The target is an MBL fold metallo-hydrolase from Planctomycetota.

Target sequence: MHADQTRQPANTDGGGPAPVVTCRGFALGPFETNCYVVGVEGSTACWIVDAGYEPGELIGAVREAGLTPAALILTHAHADHIAGVREVREAFPGTPVWMHEAEREWMKDPQLNLSANIGLAVTAPPPDATLGHGQELELEGTRWRVFHTPGHSPGGITLSCAEAGVALVGDSLFAGSIGRTDFVGSSHETLLASIRDHLYTLPDATVVLPGHGPQTTVGQEKRHNPFVRAD

Starting binder sequence: SKEELKRVKRIKKKIKKFYKKLKKSGKITENEYRIYLDKALILAFEDGEQRLVSKNPTEEQLKAFLEEYEGYEKALEEAKKSQ

In silico complex, binder last:
């Protein structure tokens, strides 16, 4: 036999359609922090990504849809992304919290998470596990990759699902903008490298789901973002 | 743009409403309300009238923001001690 042989892998679950990832965004609290419910059509498991102030609408939507959170994943630990962690955990007991190790202490430190400066100290329980660059996660048959995308904060992460063409980027990249880098623990140069090395290397059609403001695409931002262009 | 200006105005209103609610419920005083609202608006926006810090701030802008930020923190601490 010659080299033009083709192989088709065996399917244990049959040849049904590829899973359809859903991402529902909720602009929570006074800062309109985008927090997401990530699910797969036909399944009840989901992720919650970030938990802002006054998370009741998100909690209600998860309950109304009959979903069970498999994890609460934090893109970074600024106050407006973690203020609702306790409420989410109370609503869905046993849900593990996952985040990058570099910001573990920010969960209990209002000075680091910047809540002390705006009048209501925010604390949240520590993570049950930490996430690192290049780590793969699975949700109901969909494969996700974690990128460490620091610069806005030292432990910012991005969740990317190549099959669905979507990336949840926290406060690294926005439609027409980038995250601020004038906070303690931030770095403009680091943020630009994170975007160029890990976001702008995704396919152009990848939908970017940011921590604030409207969604965009990798291709749109590579061509038009006034703060960071592809090299 | 007109859409971005609408968004900024909406968020400013939400932030103000959030802090008014805290004041009305007794969780913060009138003095704390004024200080916290101002700091929250500064942290939320790049508008120069709101103590804007550019997405790509100069070293001078960053230094000024951090010094003012520390000044608000110290003033609040002193206000709490005098209550």
């Amino acid at each position: 036999m010659h080299a033009d042989q083709t192989r088709q892998p065996a399917n244990t679950d049959g040849g049904g359609p590829a899973p359809v990832v859903t991402c529902r965004g909720f602009a929570l609290g006074p800062f309109e922090t985008n927090c997401y419910v990530v699910g797969v059509e036909g399944s009840t498991a989901c992720w919650i990504v970030d938990a802002g102030y006054e998370p009741g609408e998100l909690i209600g939507a998860v309950r109304e849809a009959g979903l069970t959170p498999a994890a609460l994943i934090l893109t970074h630990a600024h106050a407006d992304h973690i203020a609702g962690v306790r409420e989410v955990r109370e609503a869905f007991p046993g849900t593990p919290v996952w985040m990058h190790e570099a910001e573990r202490e920010w969960m209990k430190d209002p000075q680091l998470n910047l809540s002390a400066n705006i009048g209501l100290a925010v604390t949240a329980p520590p993570p049950d596990a930490t996430l690192g660059h290049g780590q793969e996660l699975e949700l109901e048959g969909t494969r996700w990759r974690v990128f460490h995308t620091p610069g806005h904060s030292p432990g910012g992460i991005t969740l990317s699902c190549a099959e669905a063409g979507v990336a949840l980027v926290g406060d690294s990249l926005f439609a027409g903008s980038i995250g601020r880098t004038d906070f303690v623990g931030s770095s403009h140069e680091t943020l630009l490298a994170s975007i160029r090395d890990h976001l702008y290397t995704l396919p152009d059609a990848t939908v970017v789901l940011p921590g604030h403001g409207p969604q965009t695409t990798v291709g749109q931002e590579k061509r038009h973002n006034p703060f960071v262009r592809a090299d | 743009s007109k859409e971005e200006l609408k968004r900024v105005k909406r968020i400013k209103k939400k932030i103000k409403k959030f802090y008014k609610k805290l004041k009305k419920s007794g969780k913060i005083t009138e003095n704390e309300y004024r200080i916290y609202l101002d700091k929250a608006l500064i942290l939320a926006f790049e508008d120069g009238e709101q103590r804007l810090v550019s997405k790509n701030p100069t070293e001078e802008q960053l230094k000024a923001f951090l010094e003012e930020y520390e000044g608000y923190e110290k003033a609040l601490e002193e206000a709490k001690k005098s209550q």

Every structure and every binding effect described here was computed, not measured, and any of them could be wrong.

The first mutant carried A40V, on the binder's second helix, and it scored below the starting design, which therefore stayed the current lead. Ala40 had rested against the target's Phe31 and Ile118. With valine there, the model no longer settled on a clear way for the binder to dock, so the new contacts can't be read. Valine is bulkier than alanine, and the likely problem is that this spot has little room to spare.

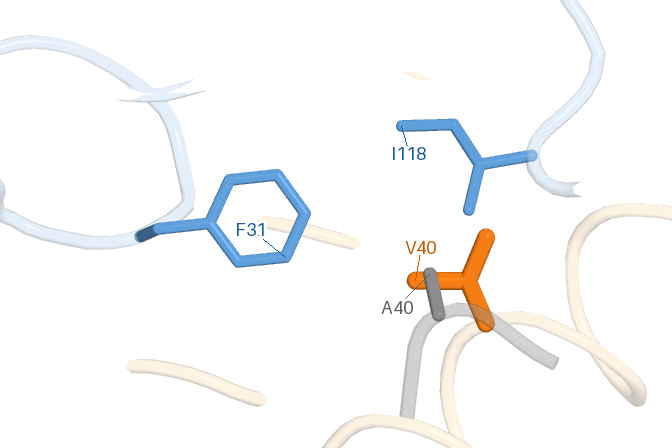
Close-up of A40V, with the old side chain in gray, the new one in orange and the target's Phe31 and Ile118 in blue. Here and below, any dashes link polar atoms that lie close in one sampled model; the text follows the consensus of the predictions, so the two can differ.

Two mutations came together in the next mutant: D38L on helix 2 and F65I on helix 3. It scored above the current lead and replaced it. Asp38 had no lasting contact with the target, and neither did Leu38. Phe65 had leaned on the target's Asp182, a contact that Ile65 did not keep. The binder also shifted on the target, and its Arg10 now lay against the target's Glu32 as well as pairing with it by charge. The contacts don't clearly explain the gain, and nothing here separates one mutation from the other.

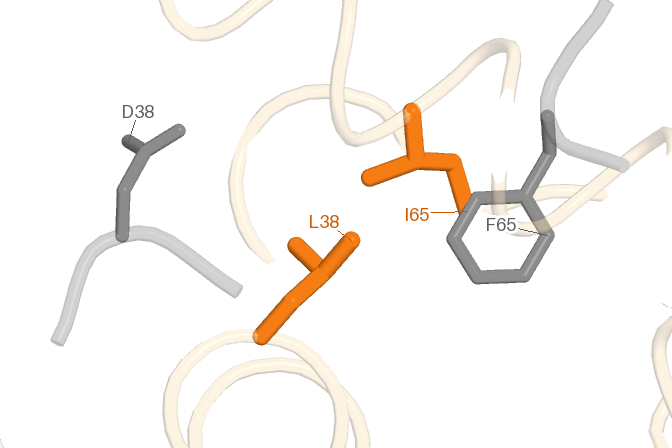
Close-up of D38L and F65I, with the old binder laid onto the new pose and no target residue close enough to be drawn.

Y19I changed a tyrosine on helix 1, and the mutant scored far below the current lead, which was kept. Tyr19 had done two jobs at the target's Ile118: its side chain hydrogen-bonded to the backbone there, and its ring packed against the residue. Isoleucine is greasy enough to pack but has no group that can hydrogen-bond. The predicted docking became unclear, and the missing hydrogen bond may be part of the reason.

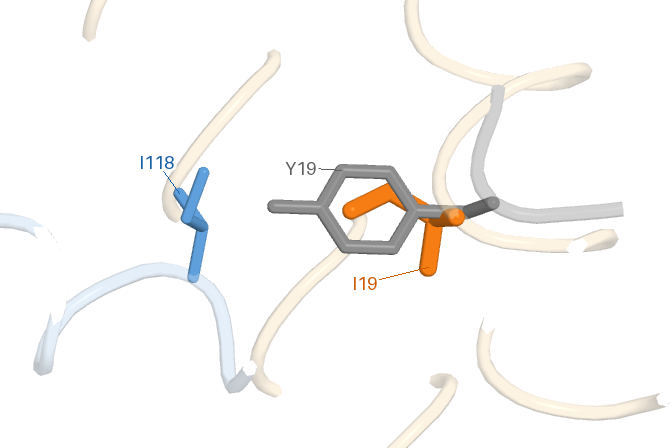
Close-up of Y19I, with the target's Ile118.

At the same position, Y19T scored below the current lead, so Tyr19 remained. Threonine does have a hydroxyl, but it is much smaller than tyrosine, and Thr19 held no lasting contact with the target. Around it, the binder's Leu43 moved from the target's Ile118 to Phe31, Ala40 let go of Ile118, and Ala44 let go of Phe31. Gln50 picked up a hydrogen bond to the backbone of the target's Ile178 and packed on Phe227. Those gains did not make up the difference, which suggests that a hydroxyl without tyrosine's size is not enough here.

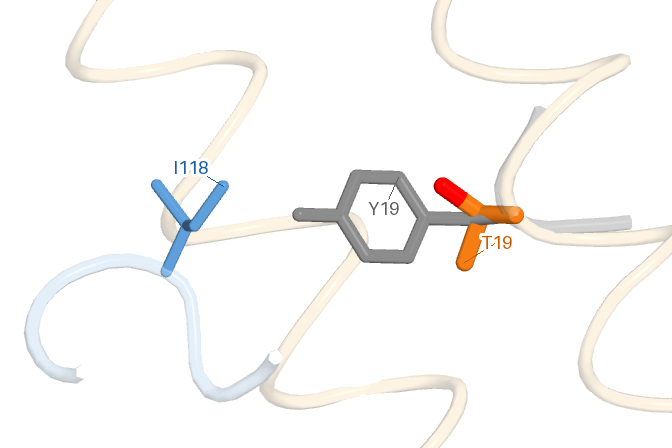
Close-up of Y19T, with the target's Ile118.

I42E, on helix 2, gave a mutant that scored below the current lead and was not carried forward. Ile42 had made only marginal contact with the target's Arg180. Glutamate brought a negative charge close to that positive residue, yet the predicted contact was a hydrogen bond from the backbone of Glu42, with no salt bridge from its side chain. Over on helix 1, Arg10 lost its packing against the target's Glu32. These changes are too small to explain the result with any confidence.

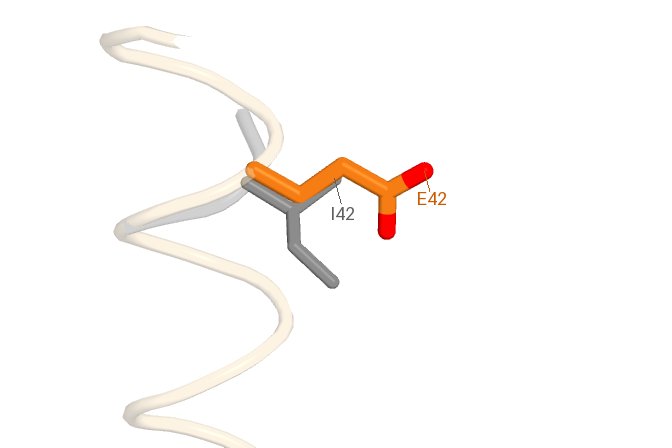
Close-up of I42E, with no target residue close enough to be drawn.

With F18G, on helix 1, the mutant scored far below the current lead, and Phe18 stayed. That phenylalanine had packed against the target's Pro30, Tyr53 and Glu54. Glycine has no side chain to put in its place, and the model could not dock the mutant with any certainty. The simplest reading is that the binder lost a large hydrophobic contact that nothing else replaced.

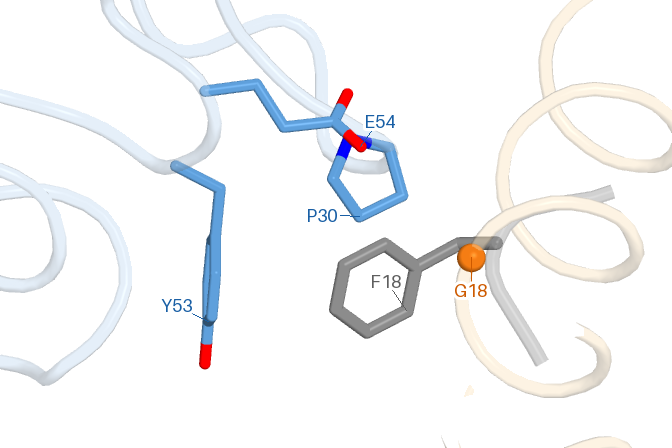
Close-up of F18G, laid onto the earlier design's pose, with the target's Pro30, Tyr53 and Glu54.

Y19V returned to helix 1 and scored far below the current lead, which did not change. Valine, like isoleucine, is hydrophobic and branched, and it is smaller still. It could offer neither tyrosine's hydrogen bond to the backbone of the target's Ile118 nor the same broad packing surface. Once again the predicted placement was too uncertain to say what Val19 touched.

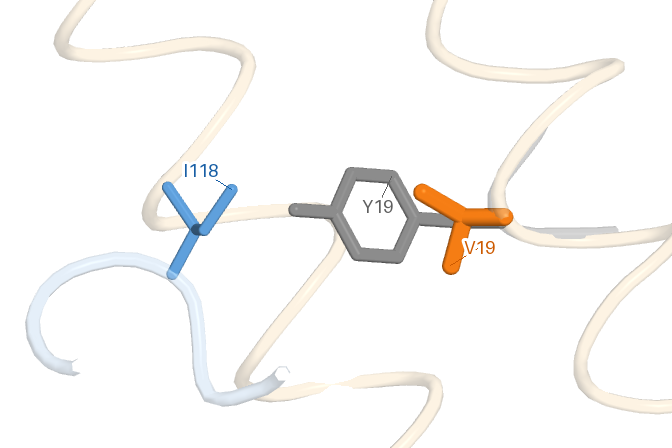
Close-up of Y19V, with the target's Ile118.

K14L, one of the helix 1 mutations, scored below the current lead, so the lysine was retained. Lys14 had packed on the target's Pro30 and Glu32 and formed a salt bridge with Glu32. Leu14 still packed on both residues, but it has no charge, and the salt bridge was gone. Losing that attraction probably accounts for at least part of the drop.

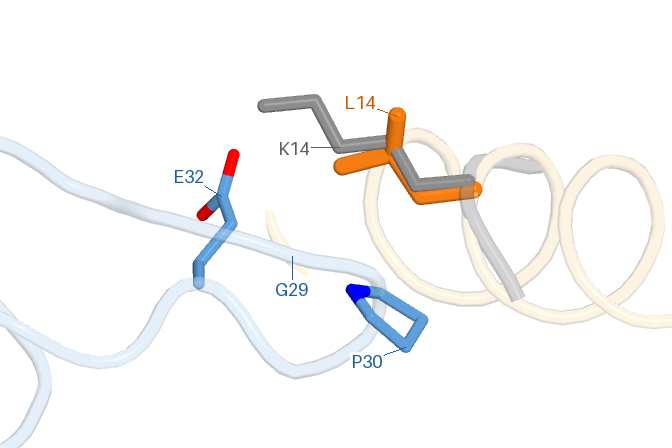
Close-up of K14L, with the target's Gly29, Pro30 and Glu32.

R10K kept the positive charge at the start of helix 1, and the mutant scored below the current lead, leaving Arg10 in place. Arginine had both packed on the target's Glu32 and formed a salt bridge with it, and lysine was predicted to do the same. The binder did shift on the target, but the listed contacts give no firm reason for the lower score.

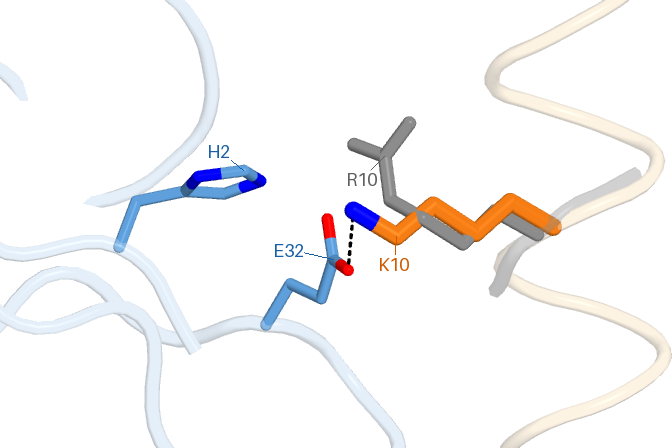
Close-up of R10K, with the target's His2 and Glu32.

Y19K put a long, positively charged side chain on helix 1 and scored far below the current lead, so the tyrosine stayed. Lysine can form hydrogen bonds, but it has no aromatic ring, and its charge is a poor match for the hydrophobic side chain of the target's Ile118. The model found no dependable placement for this mutant, so its contacts can't be compared.

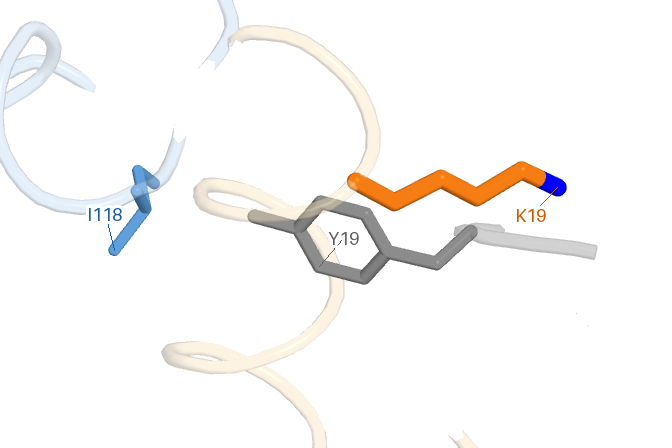
Close-up of Y19K, laid onto the earlier design's pose, with the target's Ile118.

V53I, on helix 2, scored above the current lead and took its place. Neither Val53 nor Ile53 had a lasting contact with the target in this comparison. The differences lay elsewhere on the helix: Asp47 formed a salt bridge with the target's Arg180, Gln50 hydrogen-bonded to Ser177, and Leu43 packed on Phe31. In exchange, Ala40 and Leu43 gave up Ile118, and Ala44 gave up Phe31. Isoleucine is slightly larger than valine, and it may have helped indirectly, though the contacts don't show how.

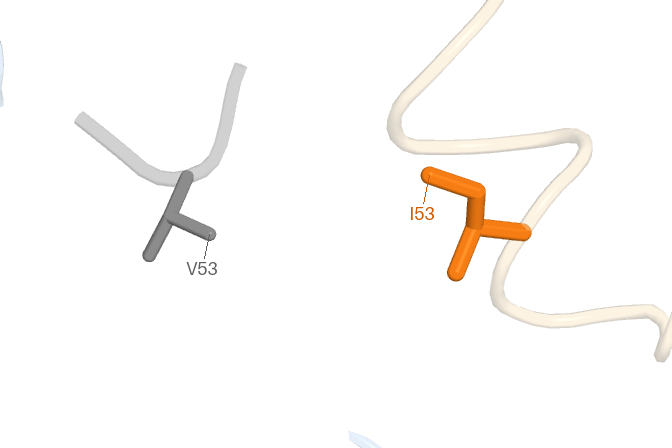
Close-up of V53I, with the old binder laid onto the new pose and no target residue close enough to be drawn.

S1M changed the first residue of the binder, in the loop before helix 1. It scored above the current lead and was carried forward. Neither serine nor methionine had a lasting contact with the target, and no other contact was seen to change. The predicted interface therefore offers no explanation for the gain.

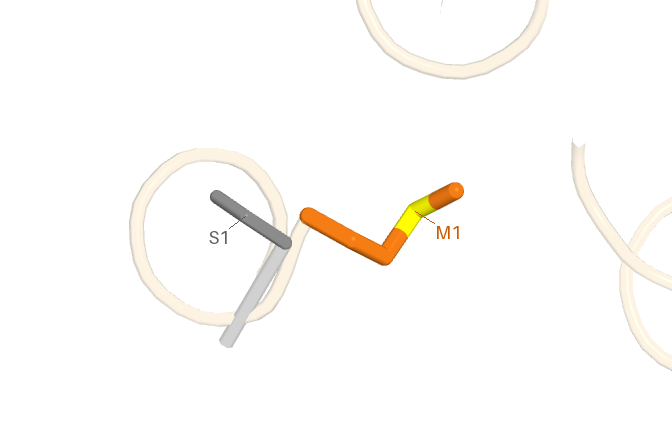
Close-up of S1M, with no target residue close enough to be drawn.

A40M went back to the middle of helix 2, and the mutant scored far below the current lead, so Ala40 was kept. By this stage Ala40 packed only on the target's Phe31. Met40 touched both Phe31 and Ile118, but other contacts disappeared: Phe18 with Glu54, Leu43 with Phe31, and the salt bridge between Asp47 and Arg180. The longer side chain probably gained its own contact at the expense of its neighbors, in keeping with a spot that favors something small.

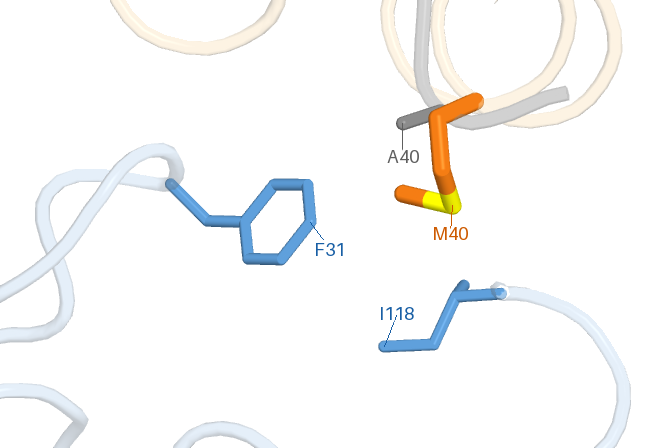
Close-up of A40M, with the target's Phe31 and Ile118.

Y69L, on helix 3, scored above the current lead and became the new one. Position 69 had no lasting contact with the target before or after. On helix 2, the side chain of Arg51 gained a hydrogen bond to the backbone of the target's His212, and Ser54 packed on Gly176. Leu43 lost Phe31, and Asp47 lost its salt bridge with Arg180. With contacts both won and lost, and none of them at the mutation itself, the cause of the gain remains open.

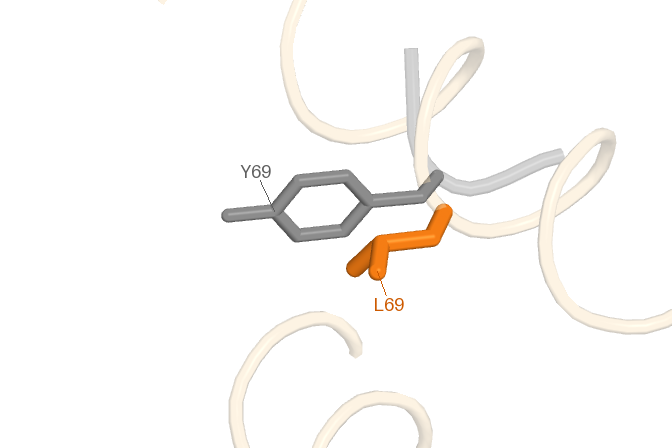
Close-up of Y69L, with no target residue close enough to be drawn.

Y19L tested leucine on helix 1 and scored below the current lead, so Tyr19 held its place. Leucine is hydrophobic and fairly large, but Leu19 kept neither the packing on the target's Ile118 nor the hydrogen bond to its backbone. The backbone of Leu43 gained a hydrogen bond to Arg180, which did not offset the loss. It seems that grease alone cannot do tyrosine's job.

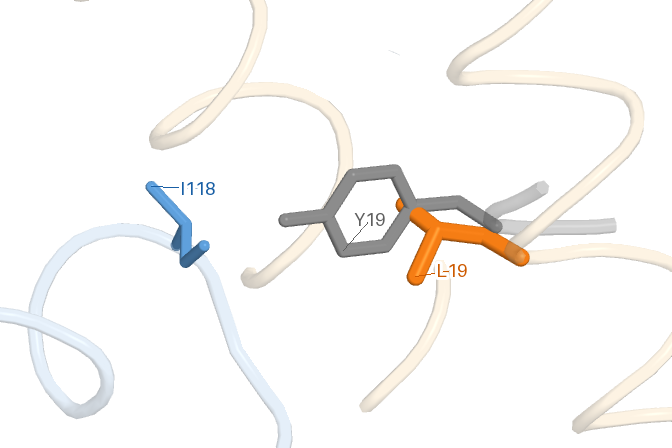
Close-up of Y19L, with the target's Ile118.

I53M, on helix 2, scored level with the current lead, and Ile53 was kept. In this version of the design Ile53 packed on the target's Phe227, a contact that Met53 did not hold. Both side chains are hydrophobic and similar in size, which may be why the swap made so little difference.

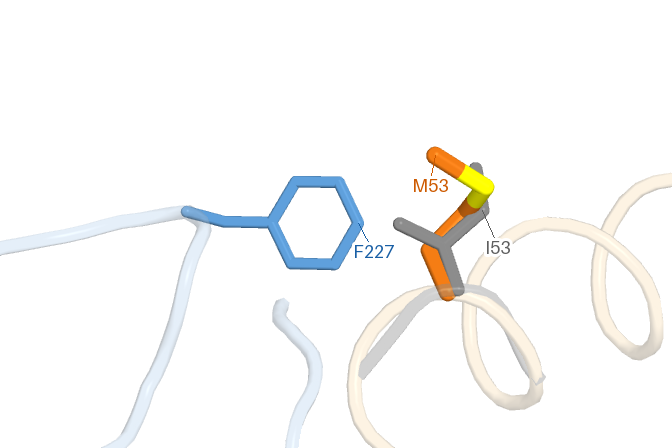
Close-up of I53M, with the target's Phe227.

Y36L, also on helix 2, scored below the current lead and was not adopted. Tyr36 had packed across the target's Asn117, Ile118 and Gly119. Leu36 still reached Ile118 and Gly119 but lost Asn117, while the binder's Lys27 gained a contact with Leu120. Leucine lacks the tyrosine's broad ring, and the reduced coverage is a plausible reason for the lower score.

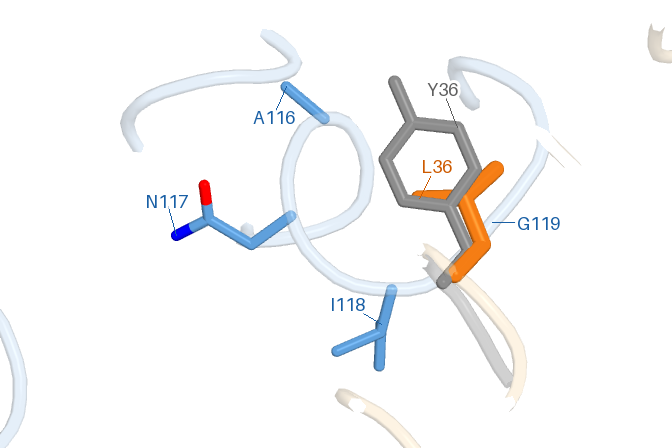
Close-up of Y36L, with the target's Ala116, Asn117, Ile118 and Gly119.

The overall best design was therefore the one carrying S1M, D38L, V53I, F65I and Y69L, and it scored far above the starting design in the predictions.

Final binder sequence: MKEELKRVKRIKKKIKKFYKKLKKSGKITENEYRIYLLKALILAFEDGEQRLISKNPTEEQLKAILEELEGYEKALEEAKKSQ

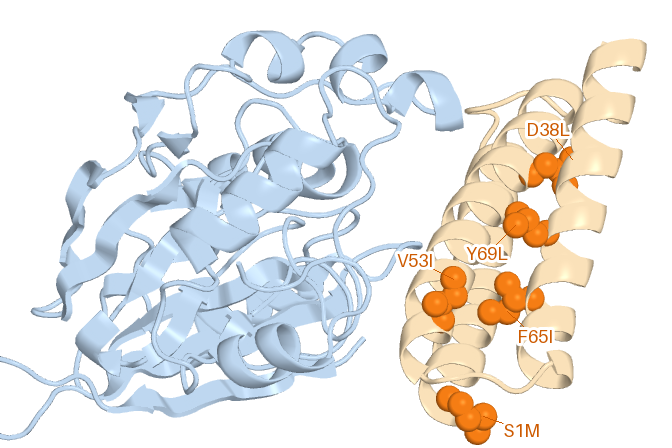
The whole final complex, with the target in pale blue, the binder in pale orange and the side chains that differ from the start as orange spheres.

For this target, the predictions favor a binder whose first helix presents positive charge to the acidic residues Glu32 and Glu54. Lys14 did better than leucine, and Arg10 better even than lysine, though the reason for that second preference is unclear. Lys21, which pairs with Glu54, was never varied. Position 18 appears to need a large hydrophobic side chain against Pro30 and Tyr53, although only glycine was tried in its place.

Tyr19 is the best-supported choice. Isoleucine, valine, leucine, threonine and lysine all scored lower, which fits a need for both an aromatic ring and a hydrogen bond at Ile118. Tyr36 also looks worth keeping, for its cover over Asn117, Ile118 and Gly119.

On the second helix, position 40 favors a small alanine beside Phe31, since both valine and methionine did worse. Position 42 favored isoleucine over glutamate. Position 53 favored isoleucine over valine, with methionine about equal. Farther along, Glu46 pairs with Arg180, while Gln50, Arg51 and Ser54 hydrogen-bond to the loops around Gly176 to Ile178 and His212. Those polar contacts look useful, but none was tested directly.

The things to avoid are bulk at position 40, loss of charge at position 14, and any replacement of Tyr19 that gives up its ring. Gains also came from positions with little or no direct contact: 1, 69, and the pair 38 and 65, whose separate effects are unknown. Such sites are worth exploring, even when the predicted contacts can't say why a change helped.